The surface this binder covered was mostly beta strand, with a few loops around the edges, on an F5/8 type C domain-containing protein from Streptomyces. The binder, a 76-residue miniprotein, lay against it with its first and third helices.

Target: MRRSVYNMLVAKPTIAPALIASTTSGAAVDRLVDGDAARSAMILIHAGTVTDGTHTIEVQDSPNGSDWTAVAAEFLQGSEPAITSSNDAQVHEIGYTGHQRYLRVVSTVSGSPATGGVYGATVLLGYGRKMPPSRA

Starting binder: HDDEEEEIKPILKQIFKQNLKAVGGAVDDDTDEAIAAAIDAAAADDDDDDDGLPPELKTLVKKLYKTLKRVYSWLS

Predicted structure:
């Protein structure tokens, strides 16, 4: 399976899973992987237990990895969640249909949590059926 | 299909390991085997296992498995 030309999916963390109690800006994810541009991206917010606070997820993109802009709703599939103890312990999915090179997730934390929540964010990059075979 | 599971299991394992580390779990070769077993149990709909893993992570594994199957289907 991974002995095909390329794996169909590559996972890149943007927020490393952790106990998060304050606003966190995720790592930039470059959609160019080994010189090949991923044709699709899906953002997964994998939440464990969120004890307190409101953890508002925003997907941002950038043409250069430095100038970040919130992705407009027309380029997102699904909703950017506000994660609390009421919707924890689940995976929130956000599709990205924009065209910027870099993606990241920012978690803005409000409500002055005493504990916070355990969660992370991962960008799945797809090389789908439209992706040409990679070069050796 | 078997090809589907071979593509999504490594990704699921990667994400699960990161989450286990976040809750203070050790991440080593023994953890890889435990994670693989938990993934197989989730795929077989075998939810009465006592594998020693935190309950929230077992729930996450099942939800991630479903999510990755949908994403794989969308991309293939």
């Amino acid at each position: 399976m991974r002995r095909s030309v390329y794996n169909m999916l590559v996972a890149k963390p943007t927020i490393a899973p952790a106990l998060i109690a304050s606003t966190t800006s995720g790592a930039a994810v470059d959609r160019l992987v080994d010189g090949d541009a991923a044709r699709s991206a899906m953002i997964l917010i994998h939440a464990g237990t969120v004890t307190d606070g409101t953890h508002t997820i925003e997907v941002q993109d950038s043409p250069n990895g430095s100038d970040w802009t919130a992705v407009a709703a027309e380029f997102l599939q699904g909703s950017e969640p506000a994660i609390t103890s009421s919707n924890d312990a689940q995976v929130h999915e956000i599709g990205y249909t924009g065209h910027q090179r870099y993606l990241r997730v920012v978690s803005t934390v409000s409500g002055s949590p005493a504990t916070g929540g355990v969660y992370g964010a991962t960008v799945l990059l797809g090389y789908g059926r439209k992706m040409p075979p990679s070069r050796a | 299909h078997d090809d589907e599971e071979e593509e999504i299991k490594p990704i699921l394992k990667q994400i699960f390991k990161q989450n286990l580390k976040a809750v203070g779990g050790a991440v080593d070769d023994d953890t890889d085997e435990a994670i693989a077993a938990a993934i197989d149990a989730a795929a077989a709909d075998d939810d009465d296992d006592d594998d020693g893993l935190p309950p929230e992570l077992k729930t996450l594994v099942k939800k991630l498995y479903k999510t990755l199957k949908r994403v794989y289907s969308w991309l293939s």

All structures and binding effects here came from computation, not experiment. Each step was compared with the baseline, the best design up to that point.

The first step was E7R/K63E/L64R/Y72R. E7 had hydrogen-bonded to the backbone of target M8, L64 had rested on target V91, and K63 and Y72 had only grazed the surface. The changes rendered the binder far less potent in the prediction. No reliable pose emerged. Putting a charge against greasy V91 may have hurt, though any of the four could have contributed.

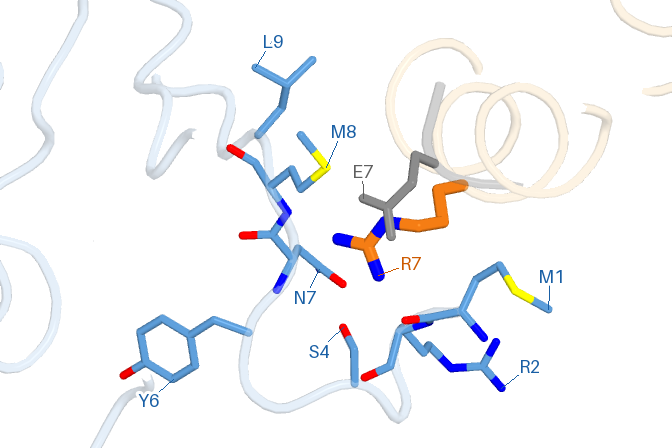
E7R laid onto the baseline's pose near target N7, M8 and L9, with the old side chain gray, the new one orange and target residues blue. These views use one predicted model apiece and draw its polar contacts as dashes; a bond that most other predictions lack is treated as absent in the text.

Next came E6Q/Y72Q/L75K. E6 had no lasting contact, Y72 brushed target M8, and L75 sat against target L9 and G126. Predicted binding was essentially unaffected, so the baseline stayed. K75 only skimmed target N7 and Q72 target L9, while binder E7 gained packing on L9, perhaps offsetting the lost leucine.

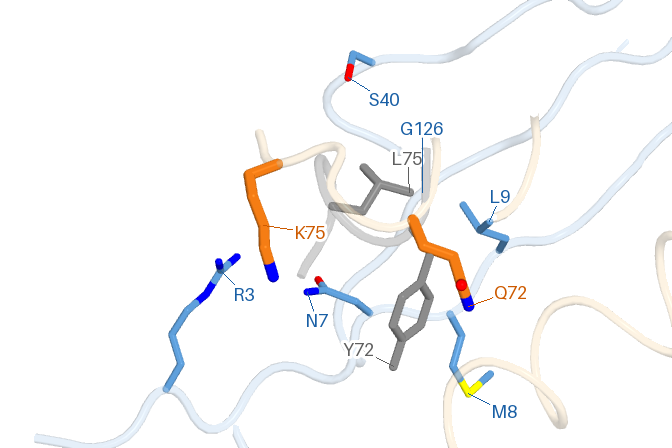
L75K and Y72Q near target N7, M8, L9 and G126.

D3T/T67K/W74Q changed the free D3 and two residues of helix 3: T67, on target L44 and E93, and W74, on target M42. In two words, the prediction was much worse. The binder had no dependable placement. Lysine might have paired with E93, but crowding there or the loss of tryptophan's broad ring could have outweighed that.

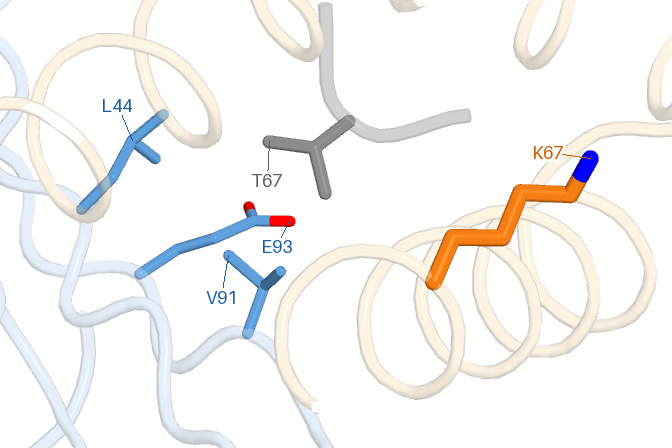
T67K laid onto the baseline's pose beside target L44, V91 and E93.

In D3E/E56G/L60I, only L60 had been touching the target, lightly, at H46, A47 and V91. The variant was expected to bind worse. I60 grazed target A47 and G48, and the other two stayed clear. Such faint contacts explain little, though glycine and isoleucine both suit a helix less well than the residues they replaced.

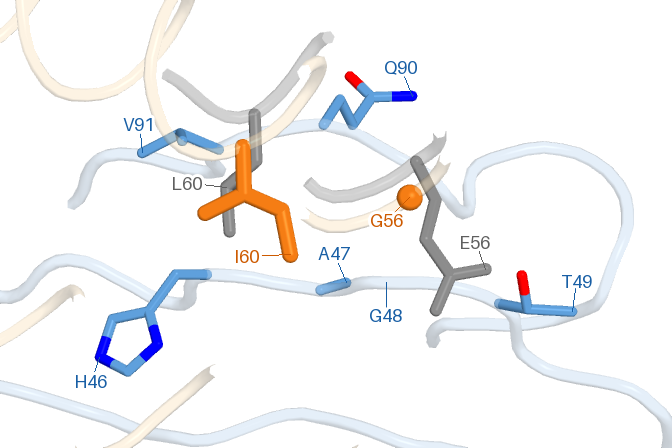
L60I and E56G near target H46, A47, G48 and V91.

I11M/L60V/L64F swapped nonpolar residues: I11 on target L9 and A11, L60 near target H46, and L64 on target V91. With these introduced, computed affinity fell sharply. No convincing complex formed, suggesting that shape mattered here as well as greasiness.

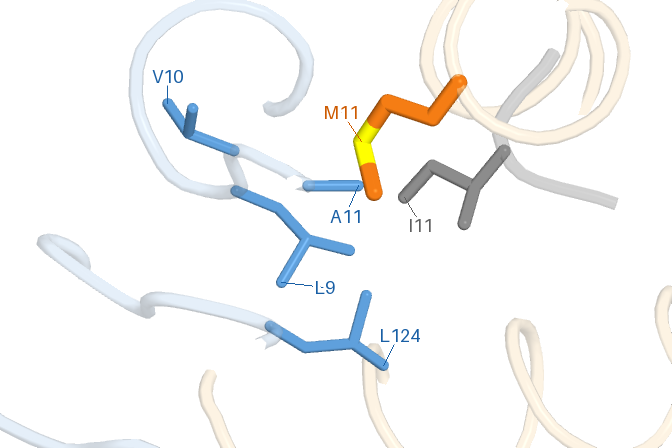
I11M beside target L9, A11 and L124.

I15D/L68V/L75E changed I15, which lay on target H46 and T122, L68, on target L124, and L75, on target L9 and G126. The computed verdict was a much poorer binder. Its position on the target was uncertain. The two acids were the likeliest culprits, since carboxylates give up water reluctantly to sit on nonpolar surface.

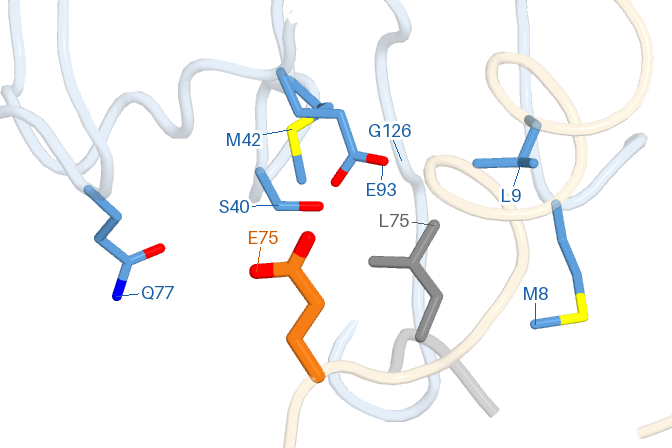
L75E laid onto the baseline's pose near target L9, S40, M42 and G126.

E7D/Q18E/A22K/E56A involved E7, bonded to the backbone of target M8, Q18 and A22, both on target P17, and the free E56. The set left the binder far less potent by prediction. There was no trustworthy pose to inspect. Aspartate may have fallen short of the backbone, or lysine may have overfilled alanine's space.

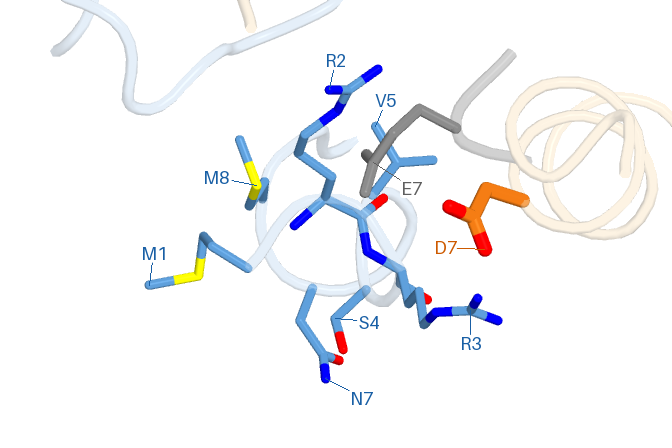
E7D near target N7 and M8.

E7R/A22M/E56R/L75M revisited E7 and E56, along with A22, on target P17 and A18, and L75, on target L9 and G126. It greatly weakened modelled binding. Again the binder found no clear seat. Like the previous step, it disturbed E7 and enlarged A22, leaving both under suspicion.

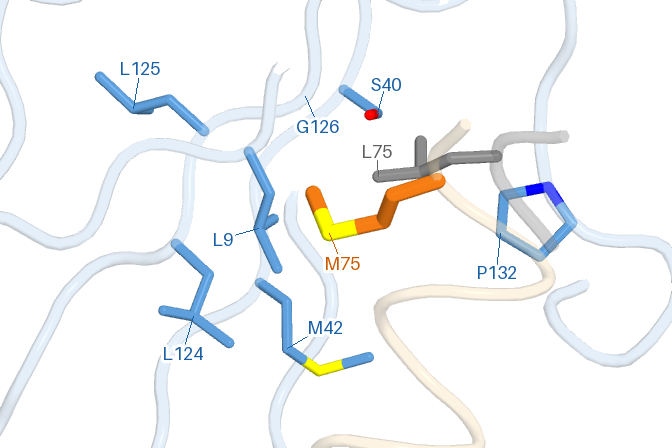
L75M among target L9, S40, M42 and G126.

Then came N19M/V23E/V71A. N19 had touched target P17 and hydrogen-bonded to H46, V23 had brushed target V118, and V71 had covered target M42 and L124. In a word, the prediction was better, and this became the baseline.

The pose shifted. M19 spread across target P17, H46, A47 and Y119. E23 hydrogen-bonded to both the side chain and backbone of target T49 and leaned on V118, while A71 kept only target M42. Binder L75 moved from target G126 toward S40 and A41, and binder Q14 lost its bond to the backbone of target A11. Wider nonpolar coverage and a new polar anchor plausibly paid for the losses, with alanine perhaps letting helix 3 resettle, but no change was tested alone.

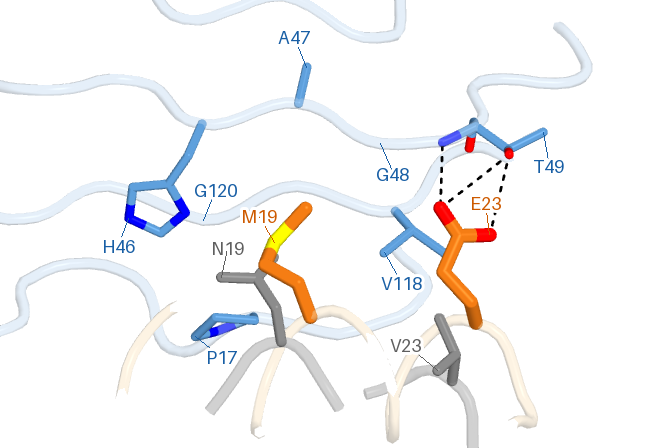
N19M and V23E near target P17, H46, T49 and V118.

I11S/L60I/L75I followed. I11 lay on target L9 and A11, L60 on target Q90, and L75 on target L9, S40, A41 and L124, with its backbone bonded to S40. The variant was predicted to bind far worse. S11 scarcely reached target A11, I60 moved to G48 and A89, and I75 met only L9 and G126. Binder E7 lost its backbone bonds, and binder M19 left target Y119. Serine was probably too small and polar to cover the target's L9 patch.

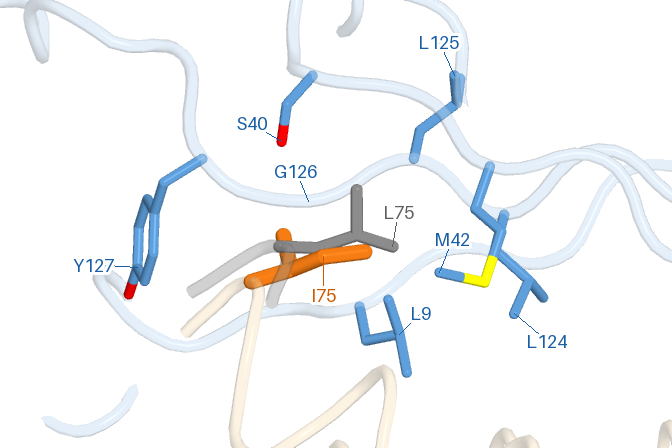
L75I among target L9, S40, L124 and G126.

In Q18E/A36D/E56V/Y72K, Q18 had been resting on target P17 and Y72 on target M8 and L9, while A36 and E56 had no regular partners. With these in place, predicted affinity rose, and all four were carried forward. V56 settled on target G48 and A89, whose small size should let a compact nonpolar group come close. That new contact was the likeliest gain. E18 kept target P17, K72 withdrew to a light touch, and D36, in helix 2, stayed away. Evidently Q18E, part of an earlier losing set, was tolerable here.

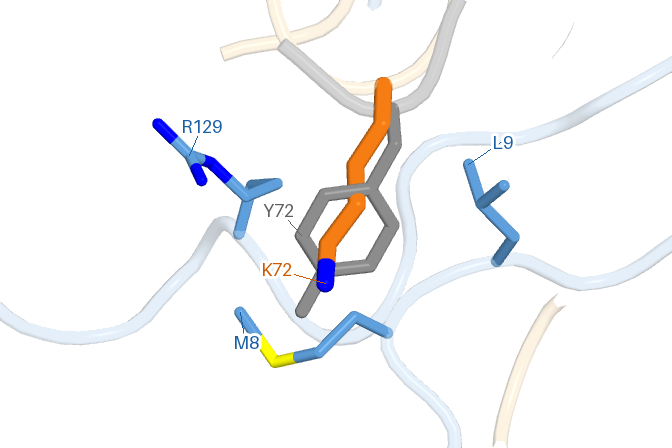
Y72K near target M8, L9 and R129.

H1R/E7W/S76G altered both free ends of the binder and E7, which hydrogen-bonded to the backbone of target M8 and L9. The calculation pointed to a weaker binder. W7 leaned on target L9 without those bonds, binder I11 lost its hold on L9, and G76 brushed target R129. Binder L75 regained target L9 and its bond to S40, but trading glutamate's hydrogen bonds for bulk probably cost more.

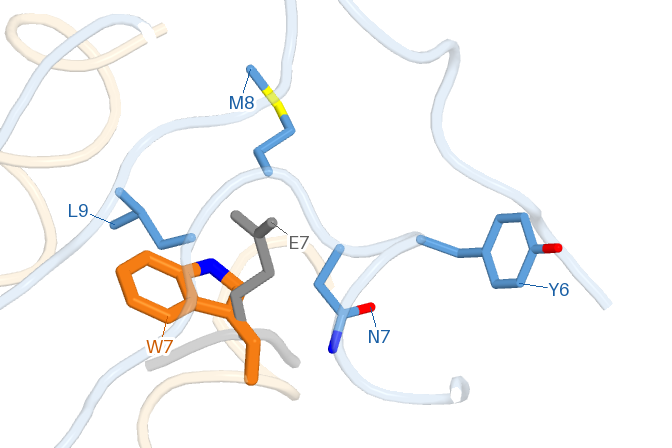
E7W beside target N7, M8 and L9.

E18H/A22V/L60I/L64Y changed E18 on target P17, A22 on target A18 and V118, L64 on target V91, and L60, by now nestled among target H46, A47 and A89 through V91. It rendered the modelled binder far less potent. No pose could be trusted. Extra bulk at 22 or 64 may have held the helices off the surface.

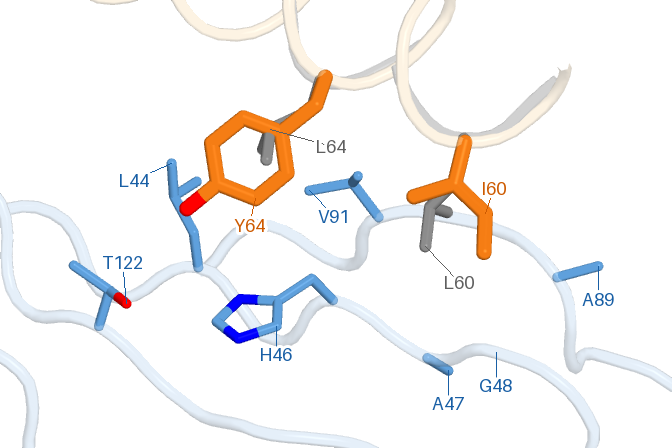
L60I and L64Y near target H46, A47, A89 and V91.

I11F/E23I/L60K/L75F replaced I11 on target L9 and A11, E23 at target T49, L60 around target A47 and Q90, and L75 on target S40, A41, L124 and G126. It sharply weakened predicted binding. The complex was left undefined. Isoleucine could not supply E23's hydrogen bonds, and the new rings and charge may have fitted poorly too.

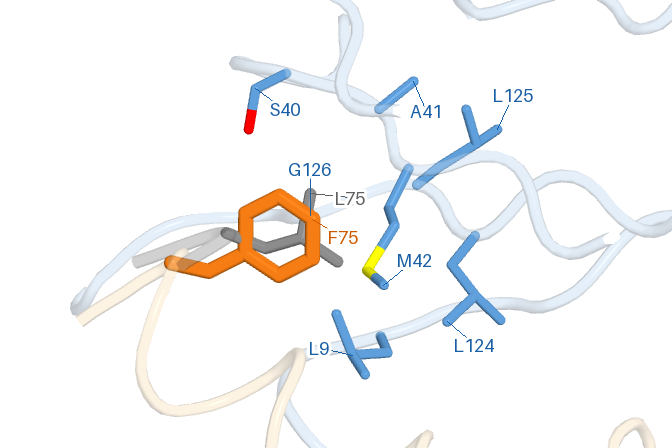
L75F among target S40, A41, L124 and G126.

Of the residues in D32E/L57I/L68V, only L68 had a steady contact, with target L124. The prediction, in short, was better, and the trio joined the baseline. V68 still met L124, E32 and I57 stayed off the target, and binder T67 lost target L44. The contacts did not explain the gain. They did suggest that valine was not the main trouble in I15D/L68V/L75E, though the pose had since moved.

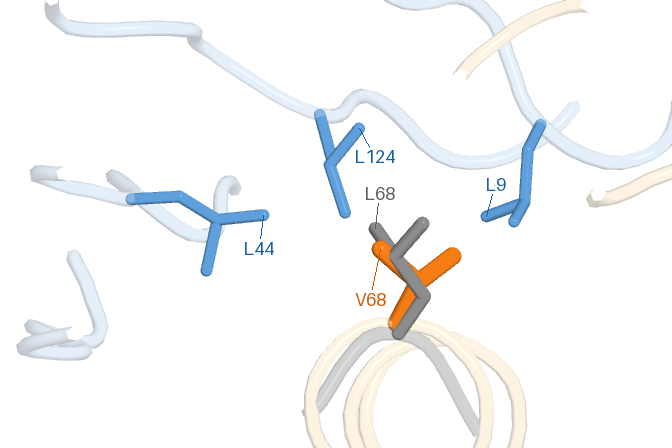
L68V beside target L9, L44 and L124.

V56P/V68I/A71H changed V56 on target G48 and A89, V68 on target L124, and A71 on target M42. This version was expected to bind far worse. I68 added target L44 and H71 added L124, but P56 barely reached the surface. Hydrogen bonds from binder K63 to target A89 and from binder W74 to target Q77 disappeared, as did binder I11's contact with target L9. The larger side chains may have propped helix 3 up, or proline may have distorted it.

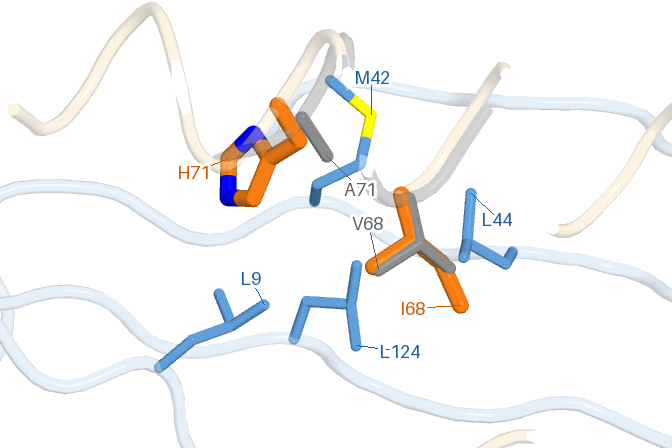
A71H and V68I near target M42, L44 and L124.

The best design overall was therefore the one made by D32E/L57I/L68V, which also carried N19M/V23E/V71A and Q18E/A36D/E56V/Y72K. It had a confidently modelled interface and was predicted to bind far better than the start.

Final binder: HDDEEEEIKPILKQIFKEMLKAEGGAVDDDTEEAIDAAIDAAAADDDDDDDGLPPVIKTLVKKLYKTVKRAKSWLS

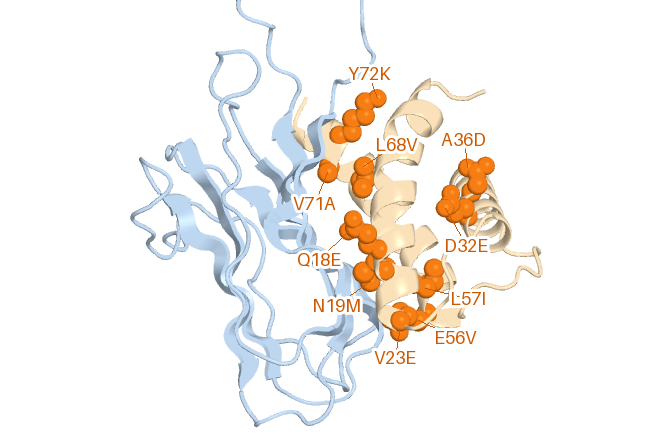
The whole final complex, with the target pale blue, the binder pale orange and side chains that differ from the start as orange spheres.

For this target, the predictions favored a close-fitting nonpolar face with polar anchors. On the binder's first helix, that meant isoleucine at 11 over target L9 and A11, isoleucine at 15 on H46, methionine at 19 across P17 and Y119, and a small alanine at 22. Glutamates at 7 and 23 flanked them, bonding to the target's L9 backbone and T49.

On helix 3, they favored valine at 56 against target G48 and A89, leucines at 60 and 64 along A89 through V91, and compact residues at 68 and 71 over L124 and M42. Binder W74 and L75 covered the area around target S40 and M42. Polar support came from binder K63, R70 and W74, reaching the target's A89 backbone, E93 and Q77 respectively.

Because changes came in groups, the cautions are tentative. The predictions went against acids on the nonpolar patches, larger residues at 22, 64 and 71, glycine or proline at 56, and every set that replaced binder E7, I11 or L60, however conservative the swap looked.